# Tuning a minibinder against a Nostoc filamentous hemagglutinin domain protein

The target is a filamentous hemagglutinin N-terminal domain-containing protein from Nostoc sp., possibly just one domain of it.

Target sequence: MSLRSWFGHGCHLGLSGLMILVGAIGIQGGLRTSAQVTADPSVGTQVQQIDNTTLDITGGTTVGNTNLFHSFSNFSIPSDQVVNFQNAPTINNILVRVTGRNPSDIQGTLQTQGNANFFLMNPNGIIFGETASLNVNGSFIGTTANAIQFPGGGEFSMTSPVNQLNPLLSVNPSAFLFNQIPSQPVGPIQ

Starting binder, 65 residues: GRRFEFPFNLNLPGDDEPSRFRIRIEWPDDDDEPRITIKRDDDDDDVDIEVEADRNTLRIRPRRR

Here is the predicted structure of the unmutated complex.
Amino acid sequence: MSLRSWFGHGCHLGLSGLMILVGAIGIQGGLRTSAQVTADPSVGTQVQQIDNTTLDITGGTTVGNTNLFHSFSNFSIPSDQVVNFQNAPTINNILVRVTGRNPSDIQGTLQTQGNANFFLMNPNGIIFGETASLNVNGSFIGTTANAIQFPGGGEFSMTSPVNQLNPLLSVNPSAFLFNQIPSQPVGPIQ
Amino acid sequence: GRRFEFPFNLNLPGDDEPSRFRIRIEWPDDDDEPRITIKRDDDDDDVDIEVEADRNTLRIRPRRR
């Protein structure tokens, strides 16, 4: 008679489950290094681990040579990490949305290049820990808004696309929108 | 109430050293407005910062002297 468990569960045999878990552990080891900073594919954000302590953020979508948009499903910085945003010197604003369900827990260093203003938008909340460090040359704006509005009706929301040819996204932001889901208020800055 | 404190560093172009600040924000339970304290970690005072905060937005803006 065959083994009593269905091989899909494999839990009674241990050894075959361990071989599958070893493969998954190897993948999760790499994901664990990048799991707190995870780009989503919506605007071409790339996360590159430079060394044990530094992640470089590259790519993204630039509109009008002035606004650089990034999108993450998770964005938190452990206390031993530096997250460094690369940007051309023409960039006036770096606009970051967090589209996942987790708050942004900032315990390490957030760093930018040049004179750009930095916007971090996470409706689930933003936490600044005692070891946080903000190394920014422009303004820093952290918000739990659901969307950033631009003059003329442009919008950078949790779901909106960023068309690099849309001139409404090439100007300075003008407002933040909150509570677009009436039964679920946005989280706080902490 | 709620409170947090963290360093904020400005890396001005052409400057080898950042301007270093310490920002403390406190929310008393019975008040809408936060209490914000800004301290410098060095003697360089050519650049200042303005800090505005409410429950949902923190804004830190460099200001020239």
């Amino acid at each position: 008679m065959s083994l009593r468990s269905w091989f899909g569960h494999g839990c009674h045999l241990g050894l075959s489950g361990l071989m599958i878990l070893v493969g998954a552990i190897g993948i999760q080891g790499g994901l664990r290094t990048s799991a707190q900073v995870t780009a989503d594919p919506s605007v071409g954000t790339q996360v590159q681990q430079i060394d044990n302590t530094t992640l470089d953020i590259t790519g993204g979508t630039t509109v009008g040579n002035t606004n650089l948009f990034h999108s993450f499903s998770n964005f938190s910085i452990p206390s031993d990490q530096v997250v460094n945003f690369q940007n051309a010197p023409t960039i006036n604003n770096i606009l970051v949305r967090v589209t996942g369900r987790n708050p942004s827990d900032i315990q390490g260093t957030l760093q930018t290049q040049g004179n750009a203003n930095f916007f971090l938008m996470n409706p689930n909340g933003i936490i600044f820990g005692e070891t946080a460090s903000l190394n920014v040359n422009g303004s820093f704006i952290g918000t739990t808004a659901n969307a950033i509005q631009f003059p003329g009706g442009g919008e950078f929301s949790m779901t909106s696309p960023v068309n690099q040819l849309n001139p409404l996204l090439s100007v300075n932001p003008s407002a933040f929108l909150f509570n677009q889901i009436p039964s679920q208020p946005v989280g706080p800055i902490q | 109430g709620r409170r947090f404190e963290f360093p904020f560093n400005l890396n001005l172009p052409g400057d080898d050293e950042p301007s270093r600040f310490r920002i403390r924000i406190e929310w008393p339970d019975d008040d809408d407005e936060p209490r914000i304290t800004i301290k410098r970690d060095d003697d360089d005072d050519d650049v200042d910062i303005e800090v505005e905060a409410d429950r949902n937005t923190l804004r830190i803006r460099p200001r020239r002297r």

The site consists mainly of target strands, which the binder joins through backbone hydrogen bonds. Binder strand 1 pairs with the target's Leu134 and Val136, while strand 5 pairs with its Phe140 and Gly142. Hydrophobic binder side chains cover the target's Phe128, Leu134, Val136 and Phe140.

All structures and binding changes described here are computed, not measured. Each step mutates the parent, meaning the best design so far. Residues numbered up to 65 below are the binder's, and higher numbers are the target's.

## Step 1

Is binding preserved with arginine 2 to isoleucine, proline 13 to aspartate and asparagine 56 to glutamine? No, it is predicted to drop.

Ile2 loses arginine's faint target contact, and Asp13 only grazes Asn115, where proline rested. Gln56 keeps the backbone bonds but lacks the side-chain hydrogen bond to Thr144, and neighbouring Arg55 loses its backbone bond to Ile189. No single mutation can be blamed.

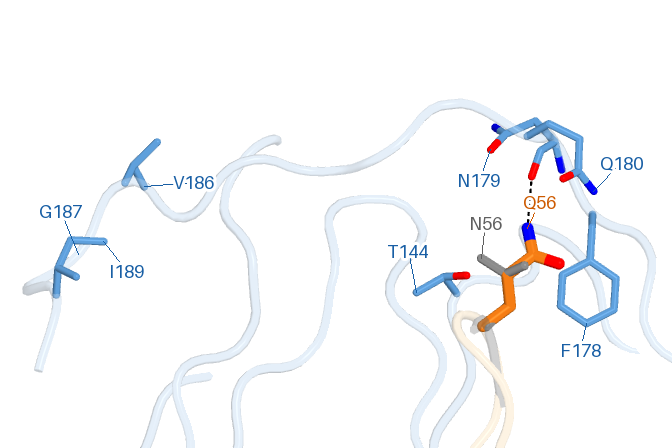
Asparagine 56 to glutamine near the target's Thr144 and Phe178, with the old side chain gray, the new one orange and target residues blue. The close-ups each come from a single predicted structure, whose polar contacts are dashed; the text counts only contacts that most of the models share.

## Step 2

Would glutamate 5 to alanine, arginine 55 to lysine and arginine 59 to histidine compromise the binder's hold? Yes, the predicted hold is far weaker.

All three positions keep their contacts, including His59 against Ile141. Phe8 comes off the target's Val136, but the contacts do little to explain so large a loss.

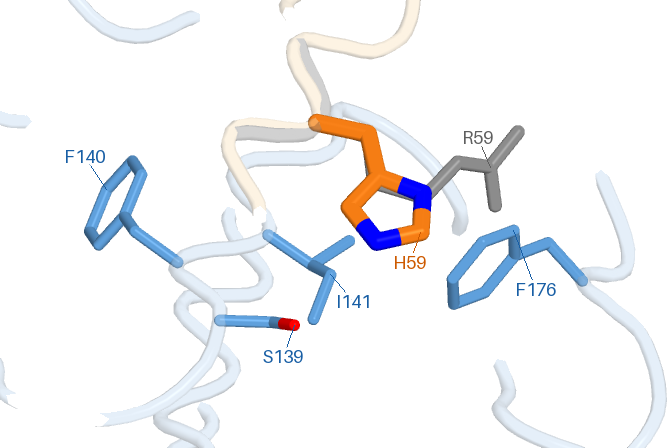
Arginine 59 to histidine beside the target's Ile141 and Phe176.

## Step 3

Tighter or looser binding after asparagine 11 to threonine and asparagine 56 to serine? Looser, by prediction.

Thr11 gains a hydrogen bond to Asn115, while Ser56 lacks the side-chain bond to Thr144. Phe8 trades Val136 for Phe140, Pro7 leaves Ala132, and Asn9 loses its backbone bond to Val136. Disturbed strand pairing may outweigh the gains.

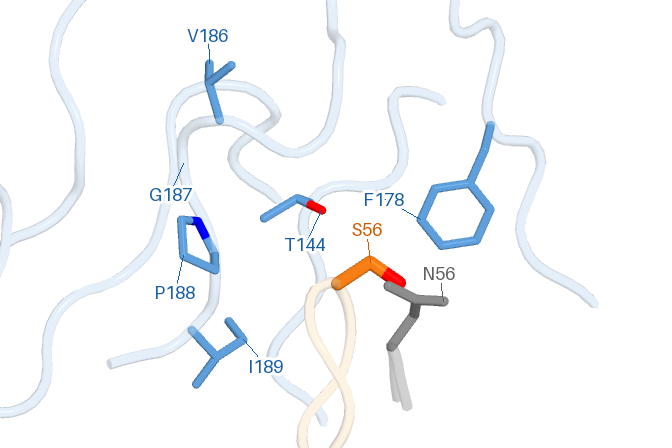
Asparagine 56 to serine near the target's Thr144 and Phe178.

## Step 4

Is binding preserved with asparagine 11 to tyrosine, proline 13 to phenylalanine and arginine 61 to glycine? No, modelled binding is reduced.

Tyr11 adds contacts with Asn135 and Val136, but Phe13 hardly reaches Asn115. On either side of Gly61, Ile60 stops packing against Phe140 and Pro62 against Ser139. Flexible glycine may loosen strand 5, though its effect is not isolated.

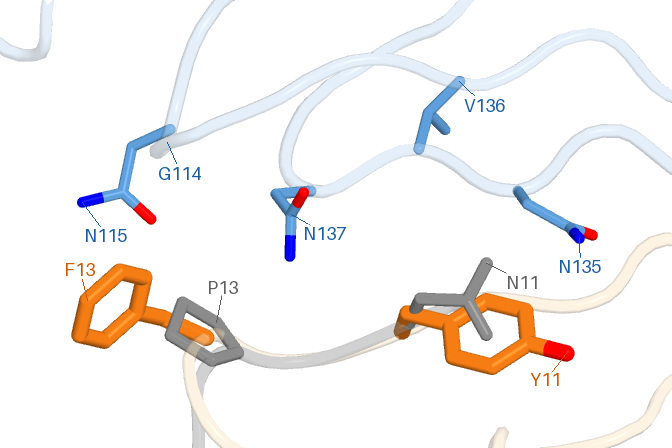
Asparagine 11 to tyrosine and proline 13 to phenylalanine near the target's Asn115 and Asn135, with the old binder laid onto the new pose.

## Step 5

Would phenylalanine 4 to tryptophan and phenylalanine 6 to valine compromise the hold? Yes, it is expected to weaken.

Both new side chains still meet the target's Phe128, but Trp4 loses Gln190 and the shorter Val6 loses Ala132. Staying hydrophobic is apparently not enough when the shapes change.

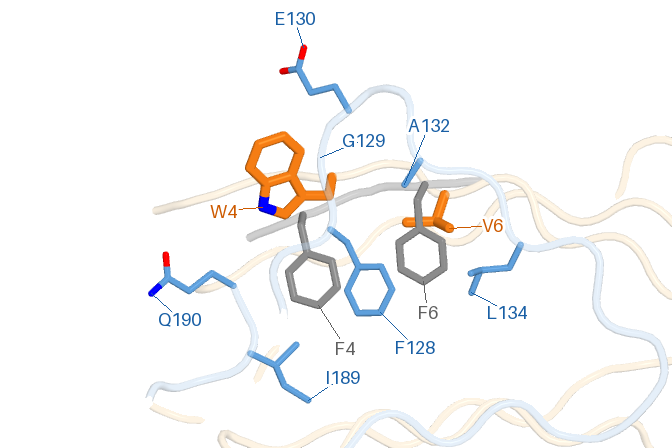
Phenylalanine 4 to tryptophan and phenylalanine 6 to valine around the target's Phe128, Ala132 and Gln190.

## Step 6

Tighter or looser after glutamate 5 to aspartate, phenylalanine 8 to serine and isoleucine 60 to alanine? Far looser in the prediction, with no reliable placement of the binder.

In the parent, Phe8 covers Leu134 and Val136, and Ile60 covers Phe140. Small replacements plausibly strip hydrophobic packing from both strands, and aspartate is also a poor strand former.

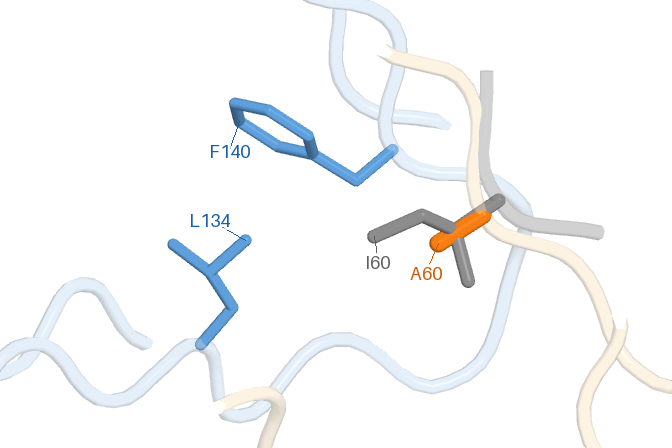
Isoleucine 60 to alanine with the target's Leu134 and Phe140.

## Step 7

Is binding preserved in the arginine 2 to leucine variant? No, computed binding falls.

Arg2 only brushes the target's Pro188, Ile189 and Gln190, and leucine still brushes the last two. Arginine's charge or reach may matter, but these faint contacts do not settle it.

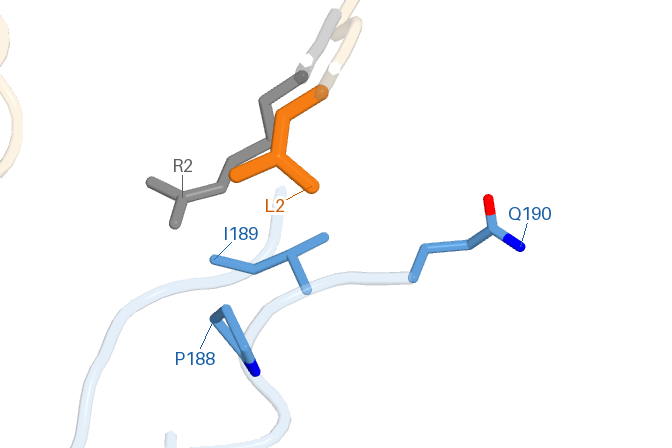
Arginine 2 to leucine near the target's Pro188, Ile189 and Gln190.

## Step 8

Would leucine 10 to threonine, threonine 57 to leucine and leucine 58 to phenylalanine compromise the hold? Unlikely; it is predicted to tighten, and this variant becomes the parent.

Thr10 replaces packing against Asn137 with hydrogen bonds to the backbone of Val136 and Asn137. Leu57 exchanges a hydrogen bond to Thr143 for contact with Phe176. Phe58 keeps Phe128 and also reaches Phe140.

A hydroxyl beside exposed backbone and a ring among aromatics both make chemical sense, though the credit cannot be divided. The gain comes despite lost strand 1 contacts from Phe4 to Gln190, Pro7 to Ala132 and Asn9 to Ser133.

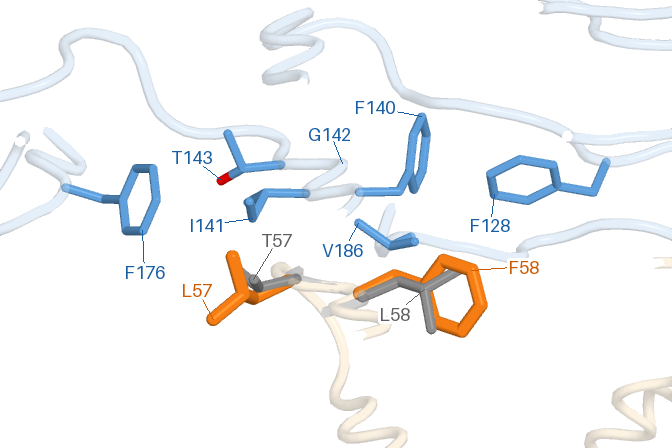
Leucine 58 to phenylalanine and threonine 57 to leucine among the target's Phe128, Phe140 and Phe176.

## Step 9

Tighter or looser after phenylalanine 6 to tryptophan? Much looser, as modelled.

Trp6 touches the same target residues, Phe128, Ala132 and Leu134, but the binder shifts. The larger ring may be too bulky to let the strand sit well.

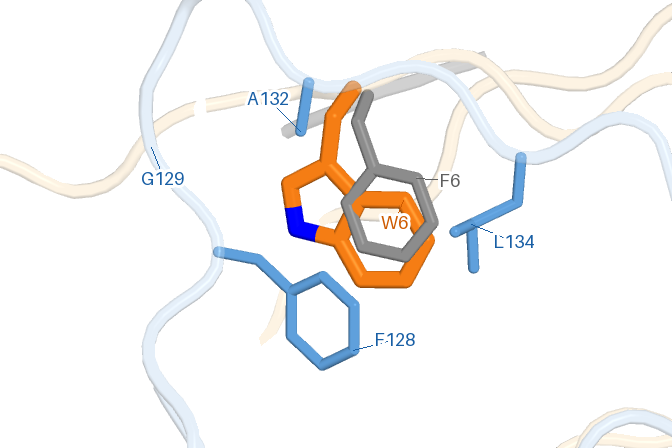
Phenylalanine 6 to tryptophan against the target's Phe128, Ala132 and Leu134.

## Step 10

Is binding preserved with phenylalanine 8 to proline and asparagine 9 to serine? No, predicted binding falls sharply, and the binder's position becomes uncertain.

The parent's Phe8 lies against Leu134 and Val136, while Asn9 pairs with their backbone and bonds to Asn135. Proline removes the aromatic ring and the backbone NH, so it probably disrupts this strand. Serine may add to the loss.

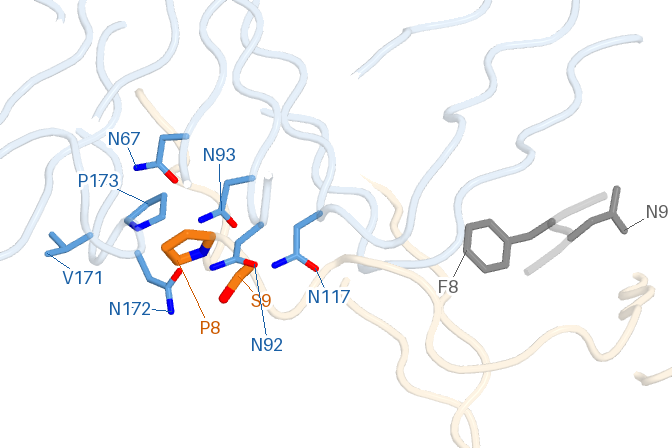
Phenylalanine 8 to proline and asparagine 9 to serine, with the variant laid onto the parent's pose and the target's Asn92, Asn117 and Val171 drawn.

## Step 11

Would phenylalanine 6 to leucine compromise the hold? Unlikely; the computed hold tightens, and Leu6 is carried forward.

Leucine keeps the contacts with Phe128, Ala132 and Leu134 as the binder resettles. With the partners unchanged, better fit is a likely reason: leucine is less bulky than the rings, yet reaches farther than valine.

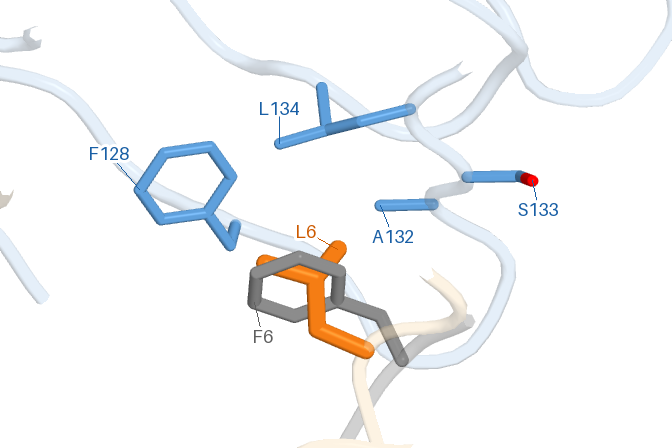
Phenylalanine 6 to leucine against the target's Phe128, Ala132 and Leu134.

## Step 12

Tighter or looser after isoleucine 49 to valine? Neither, really, in the prediction, so the parent stays.

This strand 4 position has no lasting target contact with either side chain. The binder moves and Ile60 loses its packing against Phe140, at no evident cost.

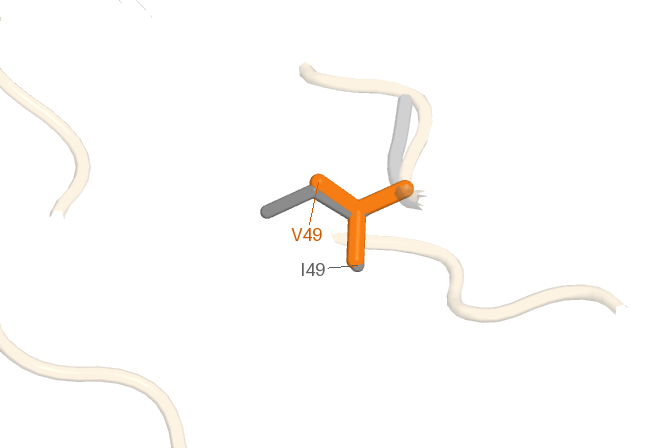
Isoleucine 49 to valine, with no target residue close enough to draw.

## Step 13

Is binding preserved in the leucine 57 to asparagine variant? Yes, predicted binding is essentially preserved, and the parent keeps Leu57.

Asn57 gives up Phe176 for a hydrogen bond to Thr143, and Asn56 gains a backbone bond to Thr144. Polar contacts seem to compensate for the lost packing.

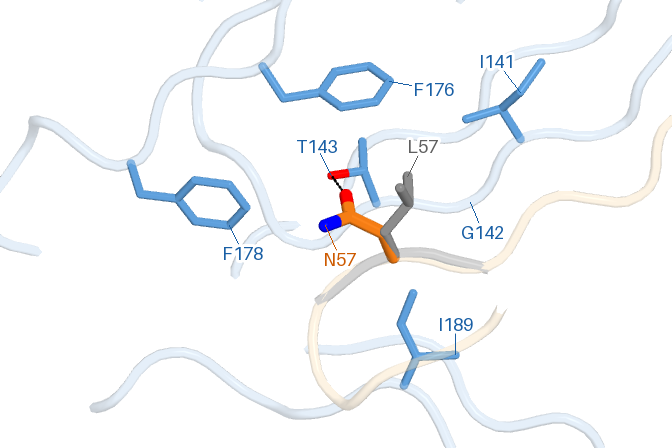
Leucine 57 to asparagine near the target's Thr143 and Phe176.

## Step 14

Would leucine 57 to isoleucine compromise the hold? Unlikely; it is expected to stay about the same, and the parent is unchanged.

Ile57 keeps Phe176 and adds Phe178 without clear benefit, which suggests a tolerant position.

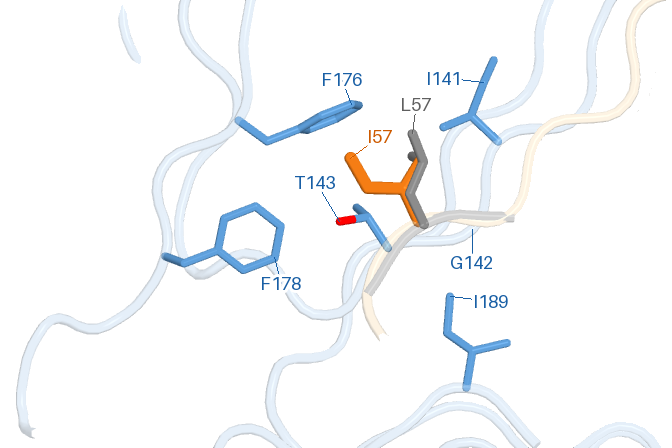
Leucine 57 to isoleucine near the target's Phe176 and Phe178.

## Step 15

Tighter or looser after phenylalanine 4 to tyrosine and asparagine 56 to glutamine? Tighter, by prediction, and both mutations enter the parent.

Tyr4 stays on Phe128 and adds Glu130 and Gln190, polar neighbours that may suit its hydroxyl. Gln56 loses the side-chain bond to Thr144, while Arg55 settles against Pro188. Gln56 also appears in the unfavorable step 1, so tyrosine is a tempting explanation, but neither mutation is tested alone.

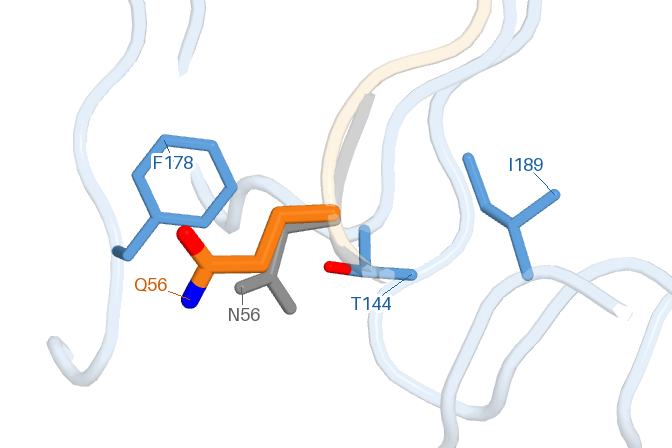
Asparagine 56 to glutamine near the target's Thr144, Phe178 and Ile189.

## Step 16

Is binding preserved in the proline 7 to threonine variant? No, modelled binding is greatly reduced.

Thr7 keeps proline's contacts and adds a backbone bond to Ala132, and Asn9 and Asn11 also gain contacts. However, Arg2 loses the hydrogen bonds it makes in the parent to the backbone of Phe128 and Gln190, and Pro13 leaves Asn115. Proline's rigidity may position both ends of this segment; the contacts alone do not explain the size of the drop.

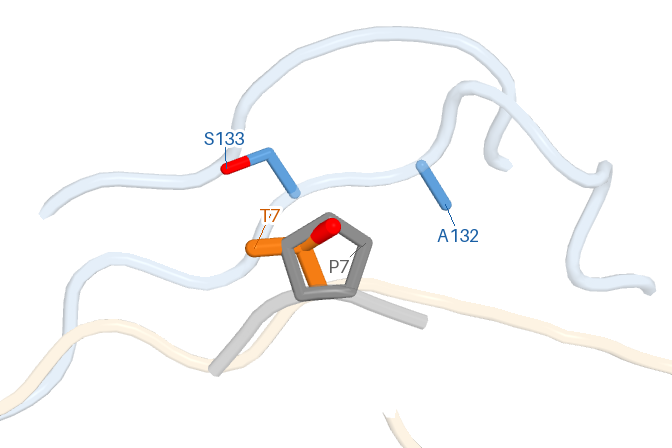
Proline 7 to threonine beside the target's Ala132 and Ser133.

## The resulting design

The best design comes from step 15 and is predicted to bind far better than the start. It carries Tyr4, Leu6, Thr10, Gln56, Leu57 and Phe58.

Final sequence: GRRYELPFNTNLPGDDEPSRFRIRIEWPDDDDEPRITIKRDDDDDDVDIEVEADRQLFRIRPRRR

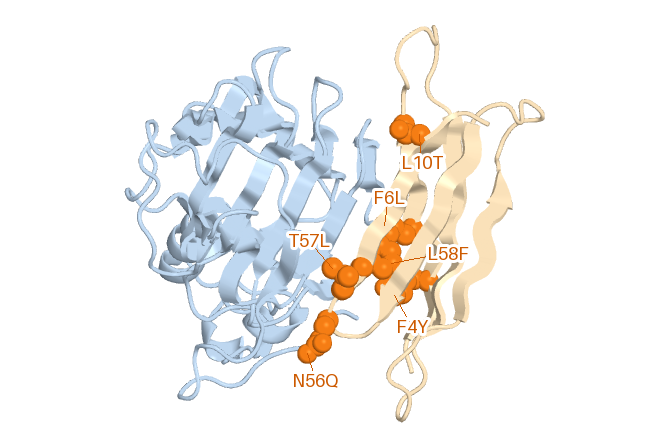
The final complex, with the target pale blue, the binder pale orange and side chains that differ from the start as orange spheres.

## What this target wants

The predictions favor backbone pairing through binder positions 7, 9, 58 and 60, with well-fitted hydrophobic side chains over the target's Phe128, Leu134, Val136 and Phe140. Single mutations support leucine over phenylalanine at 6, proline over threonine at 7 and arginine over leucine at 2.

Grouped mutations suggest, less firmly, tyrosine at 4, a small hydrogen-bonding residue at 10, an aromatic ring at 58, and large hydrophobic side chains at 8 and 60. Position 57 accepts leucine, isoleucine or asparagine about equally.

The predictions argue against tryptophan at 6 and, more tentatively, against shrinking the side chains at 8 and 60 or placing proline at 8 or glycine at 61. Extra contacts alone do not ensure better predicted binding; side-chain fit and strand shape appear to matter as well.